The binder covers a patch of a thioredoxin-dependent peroxiredoxin from the Patescibacteria group, where strands and loops display hydrophobic side chains among positively charged ones. The starting design, a 67-residue minibinder, meets this surface with its second and third helices and the loop between them. All structures and outcomes here are computed predictions, and none comes from an experiment.

Target sequence: MPPKKLLTVGSRAPSFTLKDAAGNAVSLKDFRGKKSVVLIFYPGDMTPGCTMQLCAIRDDWRKFAGTAVYGVNHADADSHNKFAKKFGLPFPLLIDKGKKVSARYGAIKQFFKARIIKRTVVGIGKDGRIFFLRRGMPKNSDILKAVASIV

Starting binder: SEKEFKKALAKAAERVVSLMRKGASKKEIDKAIKNFFRILLKNEEYYDETVEGYISRIEEEYKKANQ

Folding the sequences together gives this model.
């Protein structure tokens, strides 16, 4: 049995307000009743693994129409801007300085004092509840199937 | 580079595990763990399942050493 503190499908999504690289505040509550949200927690900008994951979303971007998509890690605005520009990412990258939001979503490996963001995809419905939760790099088809299933 | 990072991290993990298994002093083990952290945190953007595996090995040996 997993620990009782882990988020699962059906859990209320932890609240957040984070800025994107342009300085715009993005709050989960702004999507309540309006849009599903997909958060992609990833350990760092510009690496082959993270690039492959985010570019896959870009390549299917039309299929994510009507869904708010955000990449999330601790890198600053300059890093996010360079990453998004280089690879033509059509969705914002949010700045989780201190990794607090990543930790609330269980996207942290804690080892002694070290806190490292591990790849995690979280889908949050209009009702504010998690409808998709997957470690690693799930296929876009799995994400999109889940989005379609919640109307 | 990612390859150099993973090679260095693997060596640092082996050092930690070796010290724990032979019952080295807490001071020696702490020093080796701090070196592992230094390498890991400077390169955390390359974190993946391979890196998590090294951490898991250290965690397992740490648990055994404290039983």
């Amino acid at each position: 049995m997993p620990p009782k503190k882990l988020l699962t499908v059906g859990s209320r999504a932890p609240s957040f307000t984070l800025k994107d690289a342009a300085g715009n505040a993005v709050s989960l509550k702004d999507f309540r009743g309006k849009k599903s949200v997909v958060l992609i927690f990833y350990p760092g900008d510009m690496t082959p693994g993270c690039t492959m994951q985010l570019c896959a979303i870009r390549d299917d971007w039309r299929k994510f129409a009507g869904t708010a998509v955000y990449g999330v890690n601790h890198a600053d605005a300059d890093s996010h801007n360079k990453f998004a520009k280089k690879f033509g990412l059509p969705f914002p990258l949010l700045i989780d300085k201190g990794k607090k939001v990543s930790a609330r979503y269980g996207a942290i490996k804690q080892f002694f004092k070290a806190r490292i963001i591990k790849r995690t995809v979280v889908g949050i419905g209009k009702d504010g509840r998690i409808f998709f939760l997957r470690r690693g790099m799930p296929k876009n088809s799995d994400i999109l199937k889940a989005v379609a299933s919640i109307v | 580079s990612e390859k150099e990072f993973k090679k260095a991290l693997a060596k640092a993990a082996e050092r930690v595990v070796s010290l724990m298994r032979k019952g080295a002093s807490k001071k020696e083990i702490d020093k080796a763990i701090k070196n592992f952290f230094r390498i890991l945190l400077k390169n955390e953007e390359y974190y993946d399942e391979t890196v998590e595996g090294y951490i898991s090995r250290i965690e397992e040996e740490y648990k055994k050493a404290n039983q």

Each candidate mutates the binder and is compared with the baseline, the best design up to that point.

## Candidate 1

Problem: What follows from E to R at position 44 (helix 2) with I to V at position 58 (helix 3)?

Solution: The modelled interaction gets weaker, and the baseline stays. Binder E44 forms a salt bridge with target K99 and a hydrogen bond with target H74, while binder I58 rests on target F111. The candidate has no reliable pose. Charge reversal, lost packing or both could be responsible.

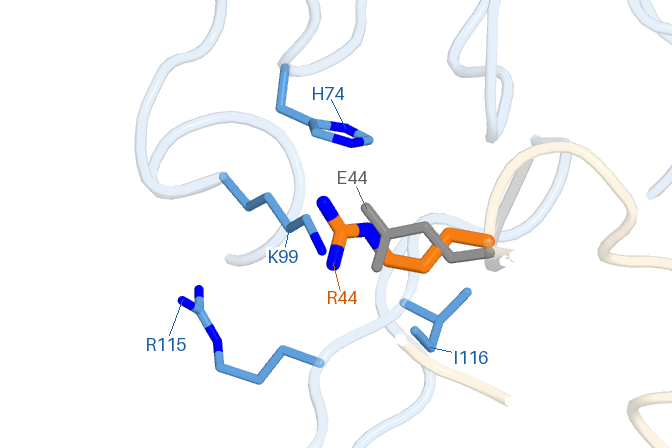
E to R at position 44, overlaid on the earlier pose near target H74, K99 and I116, with the old side chain gray, the new orange and target residues blue. Each close-up shows one of several predicted models, with close polar atoms joined by dashes; the text counts only contacts that most of the models share.

## Candidate 2

Problem: How does F to K at position 37, in helix 2, fare?

Solution: The predicted interaction strengthens, so K37 is kept. The phenylalanine lies against target F111, F112 and A114. Lysine still touches both rings and adds a hydrogen bond to the F112 backbone, suggesting that this site rewards a polar tip.

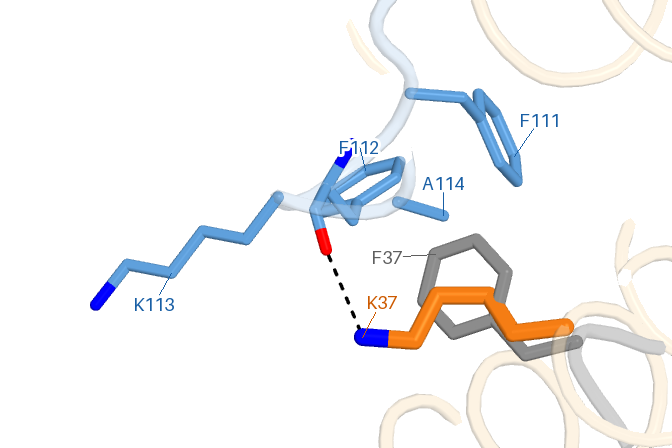
F to K at position 37, beside target F111, F112 and A114.

## Candidate 3

Problem: What about K to E at position 37?

Solution: Modelled binding gets stronger, and E37 joins the baseline. Glutamate trades the lysine's contacts for hydrogen bonds to the backbone of target K113 and A114, plus packing on K113. A carboxylate can accept bonds from backbone NH groups and probably suits this positively charged loop.

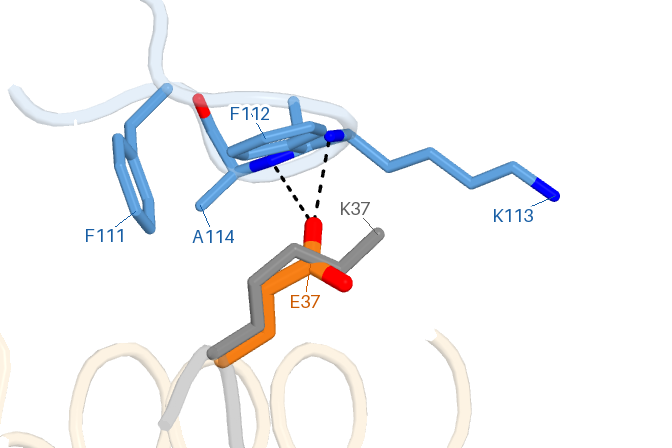
K to E at position 37, beside target F112, K113 and A114.

## Candidate 4

Problem: How does the binder respond to D to E at loop position 48?

Solution: The computed interaction weakens, and D48 stays. Aspartate only grazes target R119, and glutamate finds no lasting partner. Neighboring binder Y47 loses its packing on target P43 and its backbone hydrogen bond to R119, so the cost may be indirect.

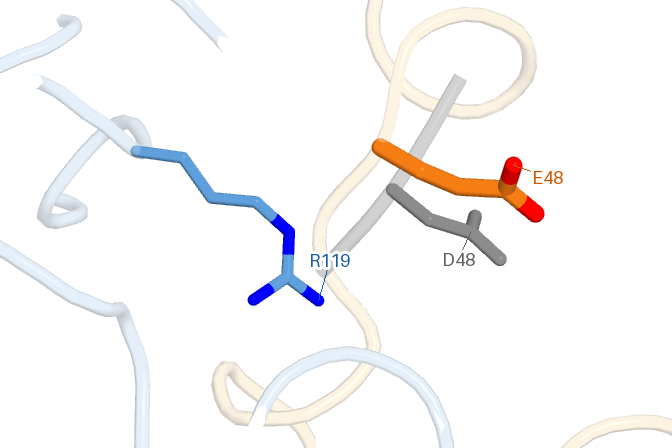
D to E at position 48, near target R119.

## Candidate 5

Problem: What comes of F to L at position 36 with E to Q at position 45, both in helix 2?

Solution: The pair gives a stronger modelled interaction and is carried forward. Each new residue keeps its predecessor's partners: target F111 for position 36, and target G44 and T47 for position 45. Binder L40 gains contact with F111, and binder E37 with target F112 and A114. The helix may sit more snugly, though neither mutation can be credited alone.

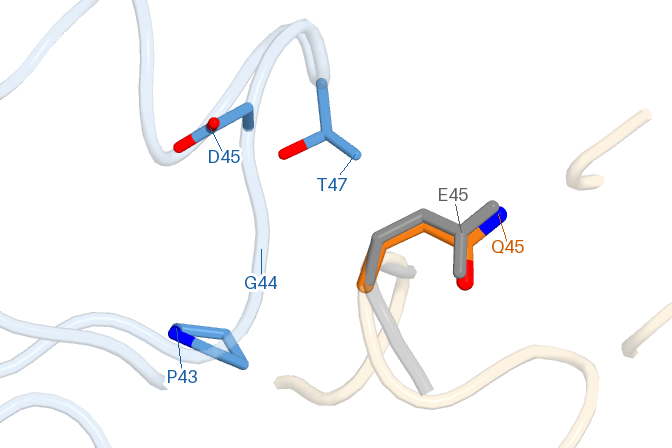
E to Q at position 45, beside target G44 and T47.

## Candidate 6

Problem: What is the effect of L to Y at position 40, in helix 2?

Solution: Predicted binding is weaker, so L40 remains. Leucine packs against target F111 and I116, whereas tyrosine touches A114 instead. The binder shifts, and its E44 loses packing on target H74 and I116. The ring is probably a poor fit for leucine's space.

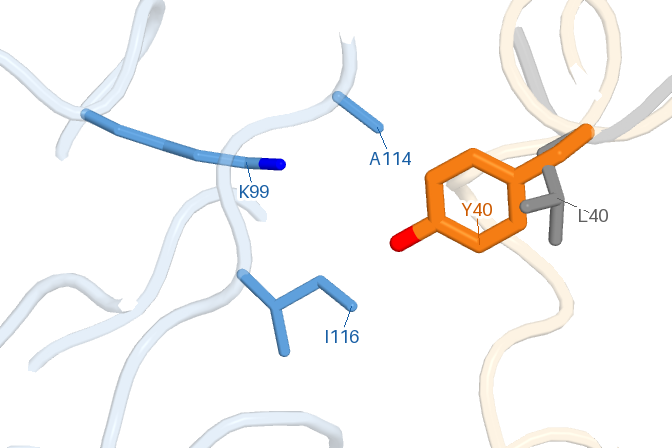
L to Y at position 40, with the old binder overlaid on the new pose near target A114 and I116.

## Candidate 7

Problem: How do L to M at position 40 and Y to S at position 46 fare together?

Solution: The modelled interaction gets much weaker, and neither is kept. In the baseline, binder L40 covers target F111 and I116, and binder Y46 meets target T47. No dependable pose emerges for the candidate. Methionine is more flexible and serine much smaller, so either could loosen the packing.

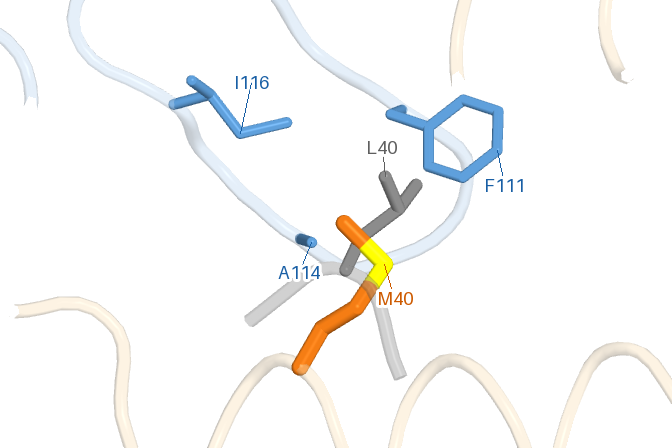
L to M at position 40, near target F111 and I116.

## Candidate 8

Problem: What happens with E to F at position 37 and E to S at position 49, in helix 3?

Solution: Computed binding weakens sharply, leaving the baseline in place. Binder E37 hydrogen-bonds to the backbone of target K113, which a phenylalanine side chain cannot do, while binder E49 merely brushes target G136. Position 37 is the likelier cause, but the mutations come together and the pose is uncertain.

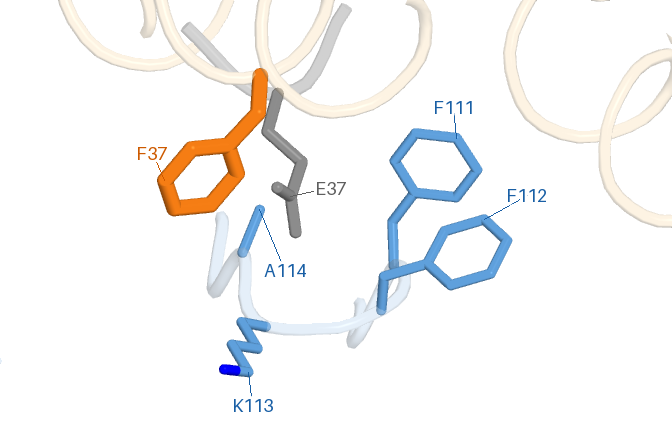
E to F at position 37, near target F112, K113 and A114.

## Candidate 9

Problem: What results from D to E at position 48 with I to F at position 58?

Solution: The predicted interaction grows stronger, and both enter the baseline. Position 48 has no persistent target contact before or after. Binder F58 reaches target F111 and F112, where isoleucine meets only F111. Binder E44 leaves target H74 to pack on P43 and hydrogen-bond to the I117 backbone, and the backbone of binder Q45 bonds to target R119. Added aromatic packing is a plausible cause, but F58 is never tried alone.

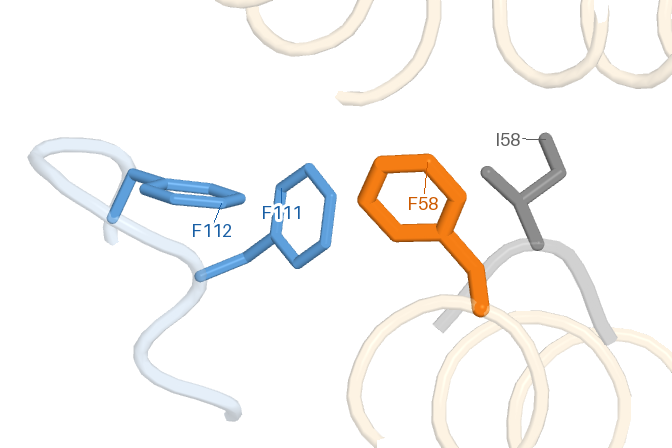
I to F at position 58, beside target F111 and F112.

## Candidate 10

Problem: What does I to M at position 55, in helix 3, do?

Solution: It makes the modelled interaction much weaker, so I55 stays. Both side chains touch target F111. However, binder E44 returns to target H74, giving up P43 and the I117 backbone, and binder Q45 loses its bond to target R119. Branched isoleucine may hold the binder's position more firmly.

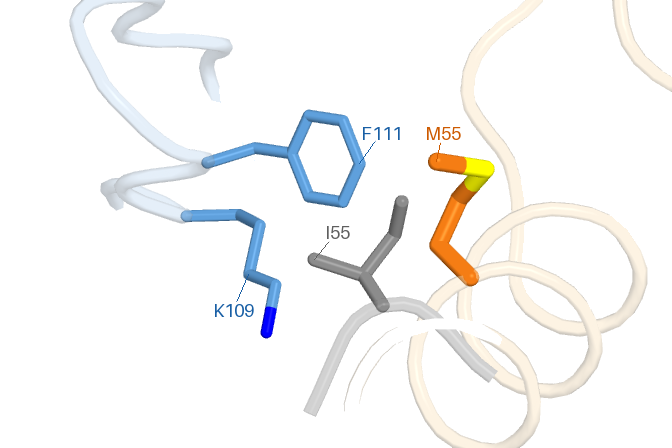
I to M at position 55, near target K109 and F111.

## Candidate 11

Problem: How does E to H at position 44 compare?

Solution: Predicted binding is far weaker, and E44 is retained. Histidine preserves the packing on target P43 and I116 but loses the K99 salt bridge and the bond to the I117 backbone. A new salt bridge from binder E48 to target R119 apparently cannot compensate.

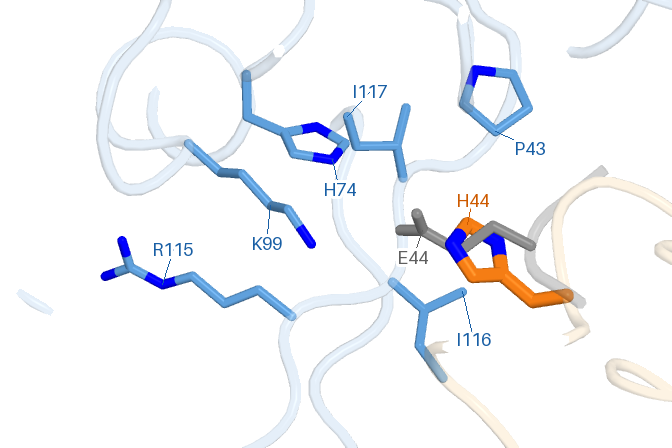
E to H at position 44, near target P43, K99, I116 and I117.

## Candidate 12

Problem: What about K to R at position 6, in helix 1, with I to M at position 55?

Solution: The computed interaction gets much weaker, and both are dropped. Neither residue at position 6 engages the target consistently. Binder M55 still meets target F111, and binder E44 and Q45 rearrange as in candidate 10, so methionine seems sufficient to explain the loss.

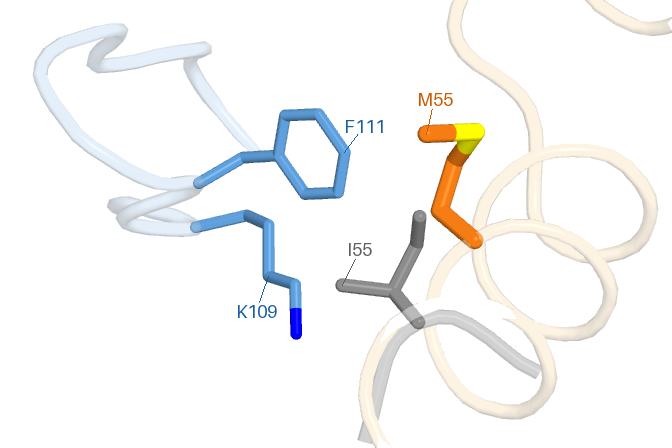
I to M at position 55, beside target K109 and F111.

## Candidate 13

Problem: What follows from E to K at position 37 with E to M at position 59, in helix 3?

Solution: A much weaker interaction is predicted, and the baseline holds. Binder E37 bonds to the backbone of target K113 and A114, while binder E59 pairs with target K109 and touches F111. The candidate cannot be placed reliably. Removing both acids probably spoils the charge match, though their shares are unknown.

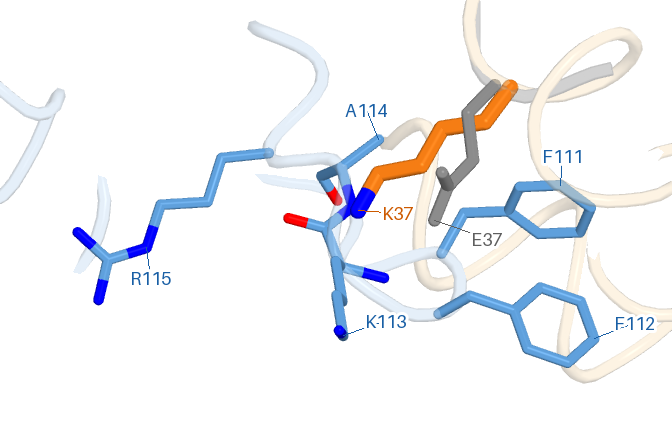
E to K at position 37, overlaid on the earlier pose near target F112, K113 and A114.

## Candidate 14

Problem: What is the outcome of E to D at position 44?

Solution: Modelled binding becomes far weaker, so glutamate stays. Aspartate abandons target K99, I116 and I117, hydrogen-bonding instead to T47 and the G49 and C50 backbone and pairing with R119. The binder moves, and its L40 loses target F111. Reach evidently matters here as well as charge.

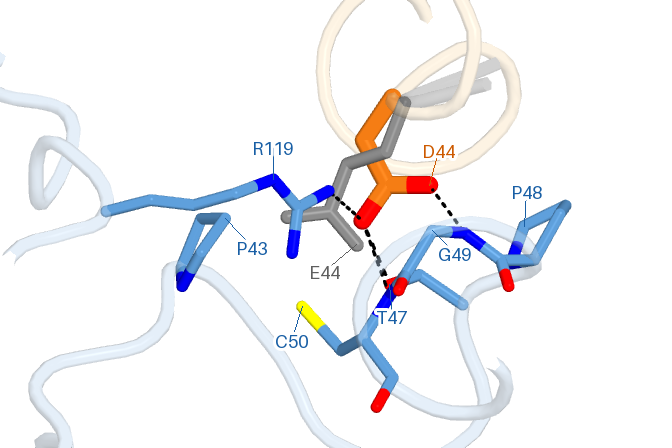
E to D at position 44, with the old binder overlaid on the new pose near target T47, G49, C50 and R119.

## Candidate 15

Problem: How does Y to R at loop position 47 fare?

Solution: The predicted interaction weakens greatly, and Y47 remains. Tyrosine lies against target K109, I116 and K118, while arginine yields no trustworthy pose. It probably sacrifices ring packing and brings an unwelcome positive charge near the lysines.

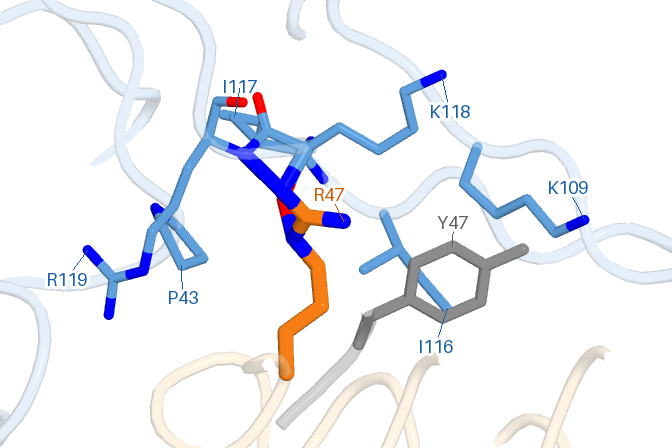
Y to R at position 47, near target K109, I116 and K118.

## Candidate 16

Problem: What does L to Y at position 36 bring?

Solution: Computed binding gets much weaker, and L36 is kept. Tyrosine touches target F111 as leucine does, but binder E44 and Q45 lose their bonds to target I117 and R119, respectively. The larger side chain may nudge helix 2 out of place.

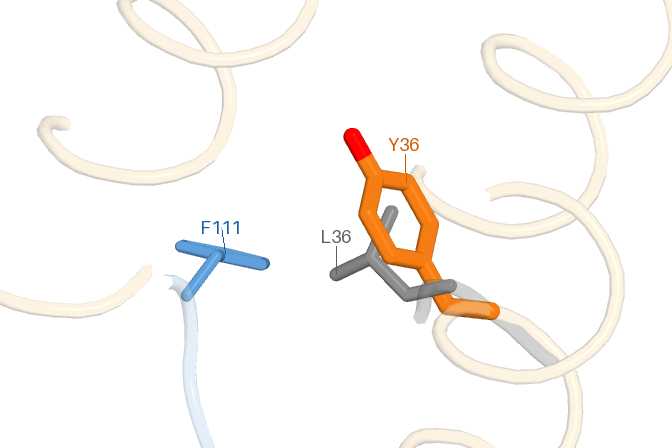
L to Y at position 36, beside target F111.

## Candidate 17

Problem: And L to F at position 36?

Solution: The modelled interaction is far weaker, leaving the baseline unchanged. Contact with target F111 persists, but the same hydrogen bonds disappear as with tyrosine. In this background, the trouble seems to be the ring's bulk rather than a hydroxyl group.

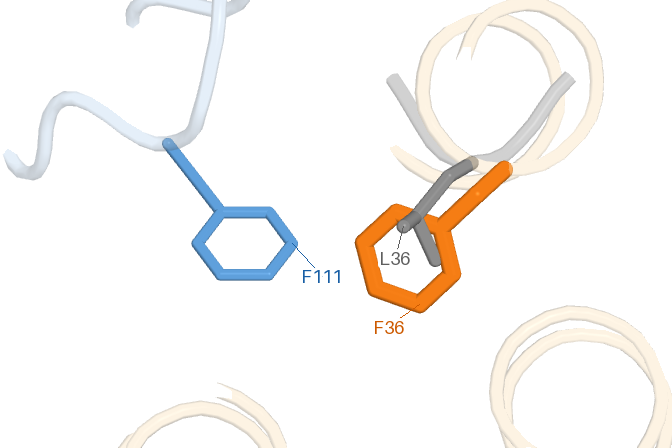
L to F at position 36, beside target F111.

## What the predictions favor

The best design is candidate 9, with a confidently modelled interface and a far stronger predicted interaction than the start. It carries L36, E37, Q45, E48 and F58.

Final binder: SEKEFKKALAKAAERVVSLMRKGASKKEIDKAIKNLERILLKNEQYYEETVEGYISRFEEEYKKANQ

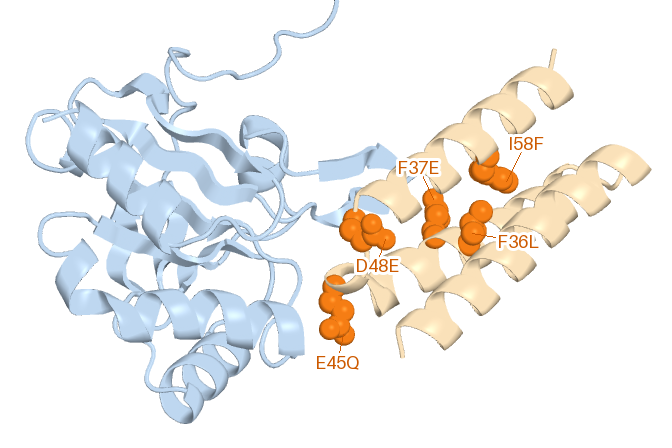
The final complex, with the target pale blue, the binder pale orange and side chains that differ from the start as orange spheres.

The predictions favor a fitted hydrophobic cover over target F111, F112 and I116. On the binder, that means leucine at 36 and 40, isoleucine at 55 and probably phenylalanine at 58, alongside I33 and Y62. Binder Y47 adds a ring against target K109, I116 and K118.

Around this cover, they favor glutamates. Binder E37 bonds to the backbone of target K113 and A114, and binder E44 reaches target K99 and the I117 backbone. Binder E59 and E52 pair with target K109 and K118, although neither is tested alone.

In the binder, the predictions argue against rings at 36 and 40, methionine at 55, arginine at 47, and shortening or neutralizing the acid at 44.